Single-residue changes in a minibinder against a DUF3077 protein

The target is a DUF3077 domain-containing protein from Pseudomonadaceae.

Target sequence: MPDFKAFTAPSQPYPDVMFFNAGASPAHLFETAHQRLSAVLDLLQLVEQAENTDFVQREAARLSFAVGLLLGDARSLYEAAHERAMELGSSLDGSGGIPRT

Starting binder sequence: MNRHSARKLLQRFLDASAKVWSDEKLTELAEFYKSVLEMLQIVSVFMEEQGGKYAEQKKTVDQRIMLLEISIEIIEKILKENS

Backbone model:
Amino acid sequence: MPDFKAFTAPSQPYPDVMFFNAGASPAHLFETAHQRLSAVLDLLQLVEQAENTDFVQREAARLSFAVGLLLGDARSLYEAAHERAMELGSSLDGSGGIPRT
Amino acid sequence: MNRHSARKLLQRFLDASAKVWSDEKLTELAEFYKSVLEMLQIVSVFMEEQGGKYAEQKKTVDQRIMLLEISIEIIEKILKENS
């Protein structure tokens, strides 16, 4: 069942433009959050591999801003993924079929 | 990435960012990073409890936790030196 939640700052400056389906499966929410987190790590690795410090000094604020967008996305998605996983876990009361042999 | 290499990279990155950003903006960044850190710590514990189902994702989460911890420390030192 869809459950659309707005991304929060800093993912967007106002809370009424971008929404995500927090009713998706925990696996899909975790994978989507993981994608953002992996992108942040990849950016830092590119910066580490770039031995030219002039690039880092010129572009650090822009890179920090981009990292902030991705981390904001990841935080919202991880929160929803965890909440969804806990919700589904609490609805499992030990039913799972009872084999009779 | 080991902690020593991460600290050197993050120090260069945050020192450069601090030249453009005000102390108010740096404070907001540290608070934001703390909020992300809290969420990732919860997620890491949850993933550990799942018995390896999320083992590869947990490695990424834990690496990011380390990077956030170092980043927060660096930002707070910059703010202290600026005061």

All structures and outcomes below are computed predictions, plausible but not confirmed by measurement.

The first step, S17→A in binder helix 1, appears to impair predicted binding severely. The serine hydrogen-bonds to target S64 and to the backbone of target A60, whereas alanine only rests against A60. The loss of the hydroxyl group, and with it these bonds, is the likely cause. The starting design remains the template, the best design so far and the one on which each change is made.

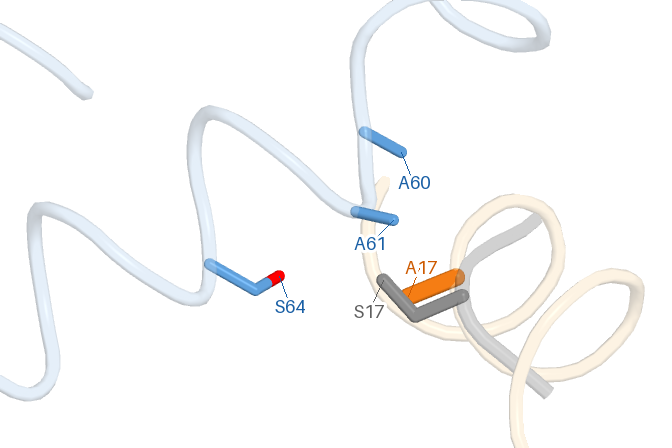
S17→A beside target A60, A61 and S64, with the old side chain in gray, the new one in orange and target residues in blue. These views use one predicted model apiece and draw its polar contacts as dashes; the description keeps to bonds found in a majority of the models.

Introduced into helix 1, R12→M is a large setback for predicted binding. The arginine only grazes target T53, yet the methionine variant cannot be placed on the target with confidence. So slight a contact does not explain the result, and R12 stays.

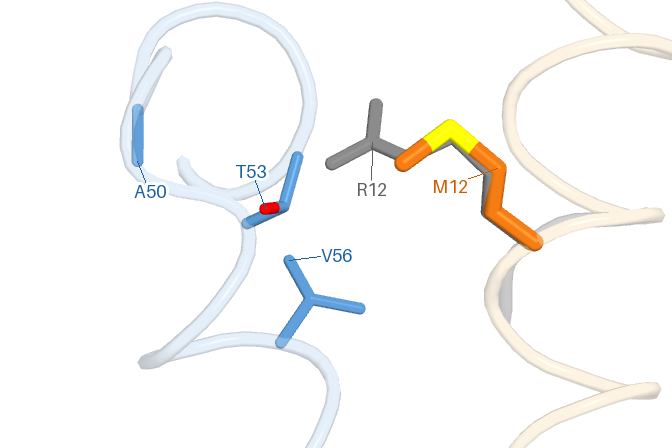
R12→M, overlaid on the template's pose, with target A50, T53 and V56.

L67→W, in helix 3, is classed as reducing predicted affinity and is set aside. Leucine lies at the edge of contact with target L41 and L44, and tryptophan reaches both. Some contacts form elsewhere, but binder Q63 loses target L41 and binder S17 loses its bond to the target A60 backbone. The bulky ring may fit only by shifting its neighbors.

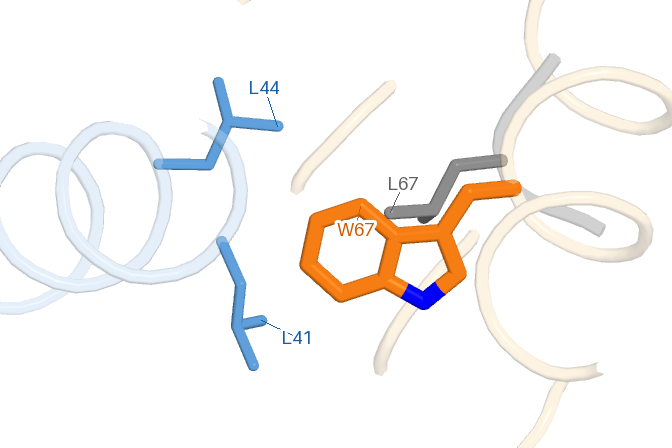
L67→W with target L41 and L44.

For I42→S, in helix 2, predicted affinity is sharply down, and the template is unchanged. Isoleucine lies against target H82, which serine hardly reaches. Binder Q57, T60 and S17 also lose contacts with target H34, L37 and A60, respectively, although binder R12 gains hydrogen bonds to the target backbone. A small polar side chain may leave the H82 patch too exposed.

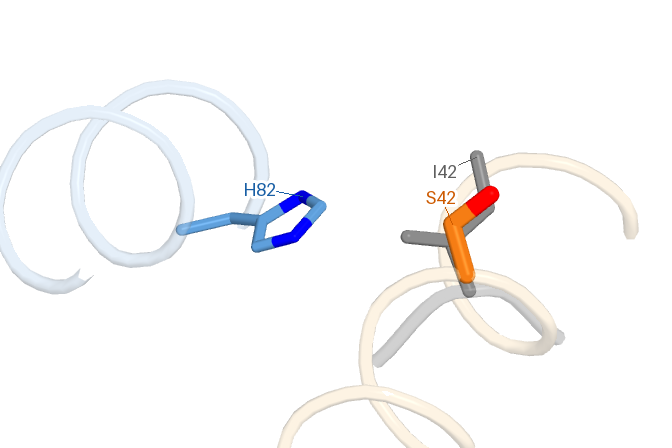
I42→S with target H82.

The predicted verdict on F13→I, in helix 1, is improved binding. Phenylalanine spans target A60, L63 and S64, while isoleucine keeps only L63. Meanwhile, binder R12 settles against target V56, and binder F32 reaches target G68. A smaller hydrophobic residue may let the surrounding surfaces seat more closely, even though it touches less itself. This variant becomes the template.

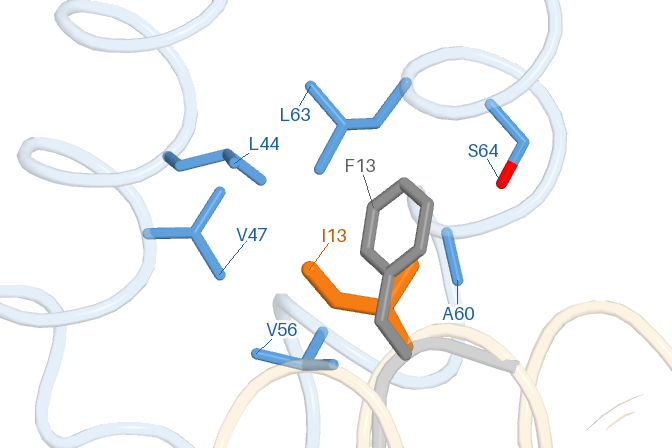
F13→I with target L44, V47, V56, A60, L63 and S64.

If R12→L is tested, it should come out far behind the template. The arginine now leans on target V56, and leucine might seem a good partner for that nonpolar residue, but the variant has no reliable modelled position on the target. There are thus no new contacts to explain the loss, and the change is dropped.

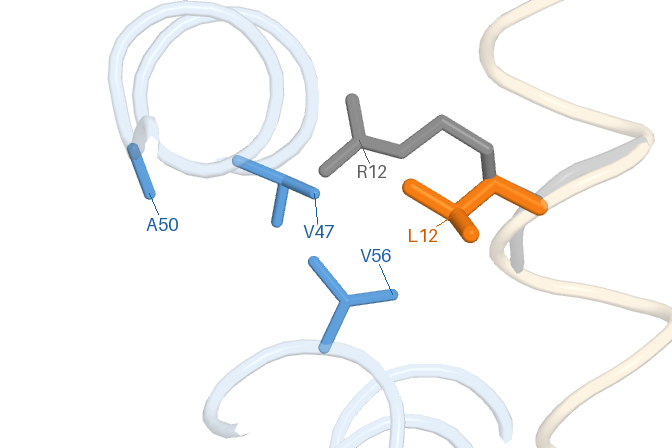
R12→L, overlaid on the template's pose, with target V47, A50 and V56.

S35→Y, in helix 2, appears to weaken predicted binding greatly. The serine, hydrogen-bonded to target R75 in the starting design, only brushes it in this template. With tyrosine, the arrangement of the complex becomes uncertain. Binder F32, V36 and M39 already surround R75, so there may be no room for another ring. S35 is retained.

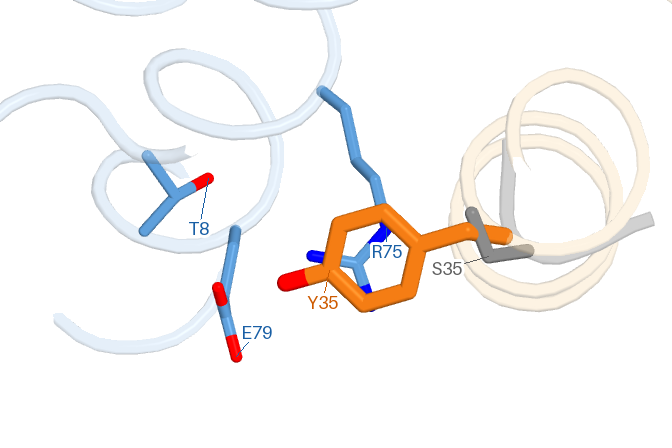
S35→Y, overlaid on the template's pose, with target T8, R75 and E79.

Introduced into helix 2, I42→K is a neutral change for predicted binding and is not carried forward. Like serine, lysine gives up most of the contact with target H82, but here binder M39 moves against that histidine, while binder V20 loses target A61. Cover from M39, or the greater helix propensity of lysine, may explain why it is tolerated where serine is not.

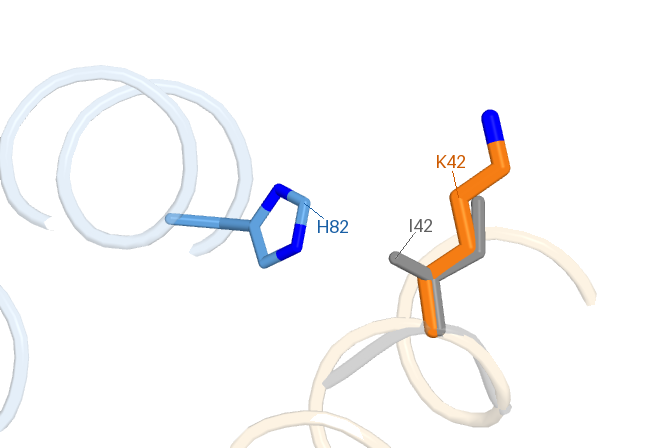
I42→K with target H82.

F46→W, also in helix 2, falls in the class of changes predicted to reduce affinity. Phenylalanine sits among target F30, H82, A85 and M86, and tryptophan keeps all of these except M86. The largely hydrophobic site seems to match the smaller ring better, and the template keeps F46.

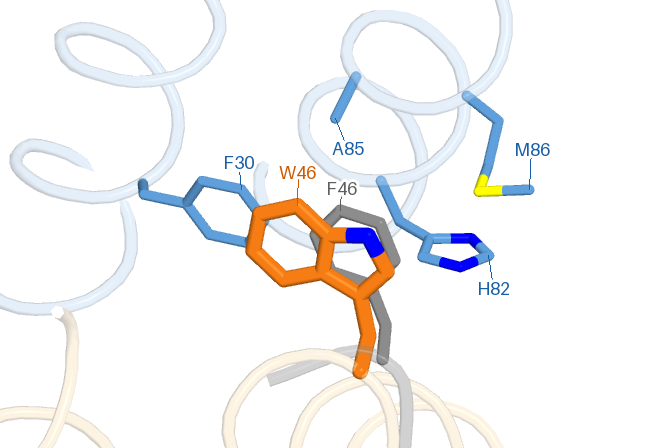
F46→W with target F30, H82, A85 and M86.

With W21→F, in the loop after helix 1, predicted affinity is up. Both rings lie against target A61 and S64, and the only other difference is that binder S17 loses its bond to the target A60 backbone. The contacts do not explain the gain, though they suggest that this bond is dispensable. F21 joins I13 in the template.

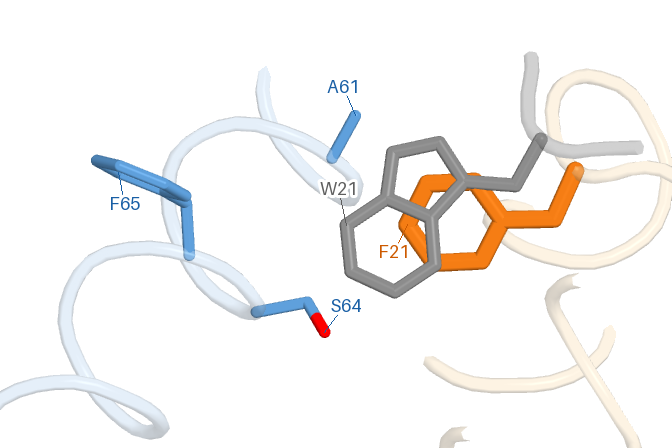
W21→F with target A61, S64 and F65.

The computed verdict on R64→V, in helix 3, is stronger binding. Arginine stretches across target L37, V40 and L71, whereas valine nestles against target L37 and L41. These partners are all nonpolar, so valine probably gains by matching the surface without the cost of partly burying a charge. V64 is carried forward with I13 and F21.

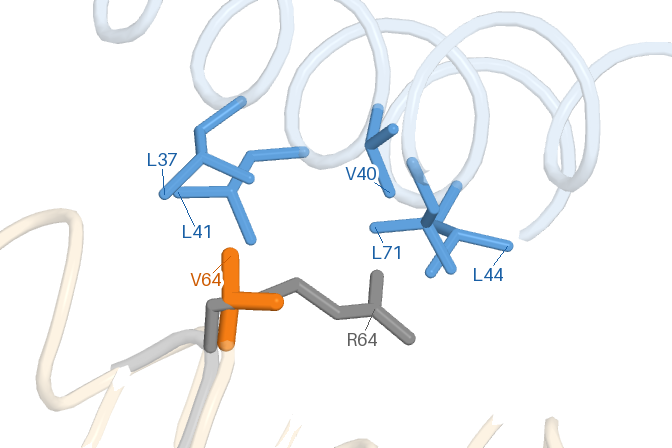
R64→V with target L37, V40, L41, L44 and L71.

R12→I, in helix 1, appears to have no real effect on predicted binding. Isoleucine makes firm contact with target T53 and V56, which arginine only skims in this template. Binder S5 gains a hydrogen bond to target E48 and binder T60 reaches target L41, but binder I13 and F21 lose target L63 and S64, respectively. These shifts may cancel. Since methionine and leucine were tried on earlier templates, the milder outcome could reflect either the side chain or its background. R12 stays.

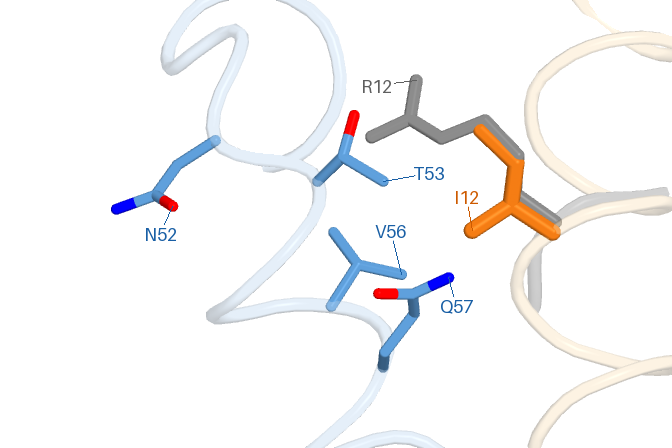
R12→I with target N52, T53, V56 and Q57.

If L67→V is tested, it should come out about level with the template. From helix 3, valine engages target L44, while leucine touches target L41 and L44 only lightly. Taken with the tryptophan result, this suggests that the position accepts modest aliphatic residues but gains little from closer contact. The change is not adopted.

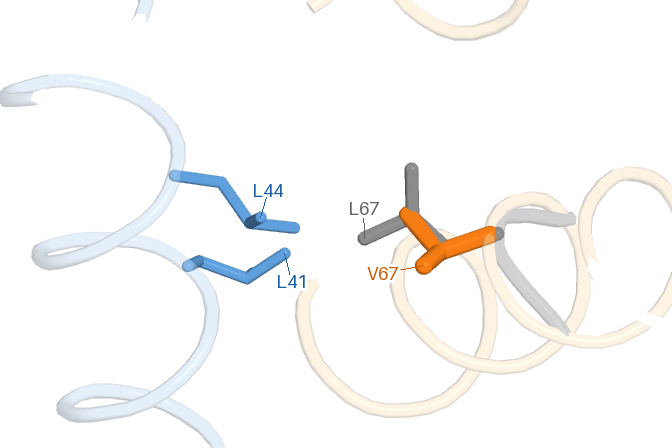
L67→V with target L41 and L44.

Introduced into the loop after helix 1, F21→I is neutral for predicted binding. Phenylalanine covers target A61 and S64, whereas isoleucine makes no lasting contact with the target. The ring therefore seems to contribute little, and the earlier gain here may owe more to removing tryptophan than to adding phenylalanine. The template keeps F21.

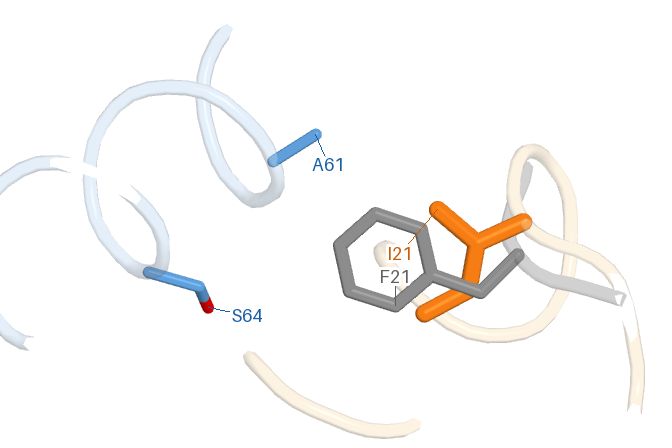
F21→I with target A61 and S64.

I42→K, repeated on the template that now carries F21 and V64, is classed as neutral for predicted affinity. Once more, lysine makes only marginal contact with target H82, isoleucine's partner, and binder M39 moves in. The recurrence supports the idea that a neighbor one helical turn away can compensate. I42 is kept.

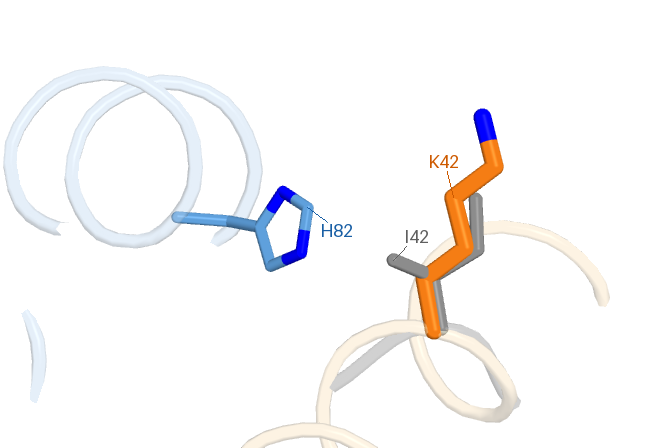
I42→K on the later template, with target H82.

For T60→Y, in helix 3, predicted affinity is essentially flat. Threonine contacts target H34 and L37, while tyrosine keeps H34 and trades L37 for target S38 and L41. There seems to be room for a ring here, but the exchange brings no net benefit, and T60 remains.

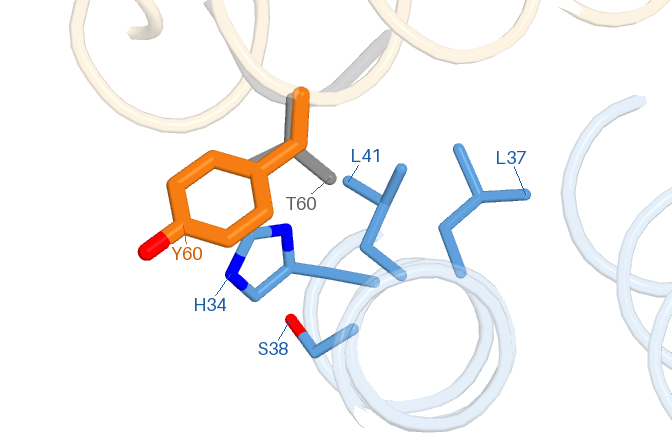
T60→Y with target H34, L37, S38 and L41.

The best design overall carries F13→I, W21→F and R64→V. It is predicted to bind far better than the starting design, and its interface is modelled with confidence.

Final binder sequence: MNRHSARKLLQRILDASAKVFSDEKLTELAEFYKSVLEMLQIVSVFMEEQGGKYAEQKKTVDQVIMLLEISIEIIEKILKENS

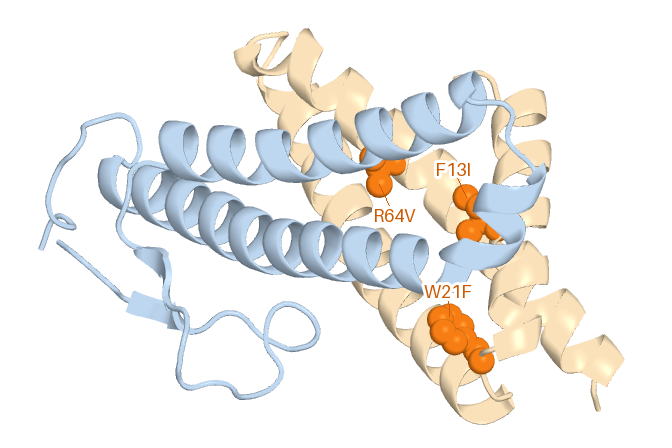
The final complex, with the target in pale blue, the binder in pale orange and the side chains that differ from the start as orange spheres.

Against this target, the predictions favor a mostly hydrophobic helical face with side chains of well-matched size. Binder helix 2 supplies much of it: F32, Y33 and V36 gather around target L71, M39, L40 and V43 line target Y78, and F46 fills the site between target F30 and M86. Compact aliphatic residues are favored at binder position 13, facing target L63, and position 64, facing target L37 and L41. Small hydroxyl-bearing residues suit binder positions 17 and 35, where serines hydrogen-bond to target S64 and R75. Elsewhere on the binder, position 21 accepts phenylalanine or isoleucine, 42 isoleucine or lysine, 60 threonine or tyrosine, and 67 leucine or valine.

The predictions disfavor tryptophan at binder positions 21, 46 and 67, tyrosine at 35, alanine at 17, serine at 42, and arginine against the nonpolar patch opposite 64. Position 12 calls for caution, with arginine or isoleucine tolerated but methionine and leucine strongly disfavored in the templates tried. In general, the predictions favor keeping the hydrogen-bonding serines and fitting hydrophobic side chains to the available space over enlarging them to reach more of the target.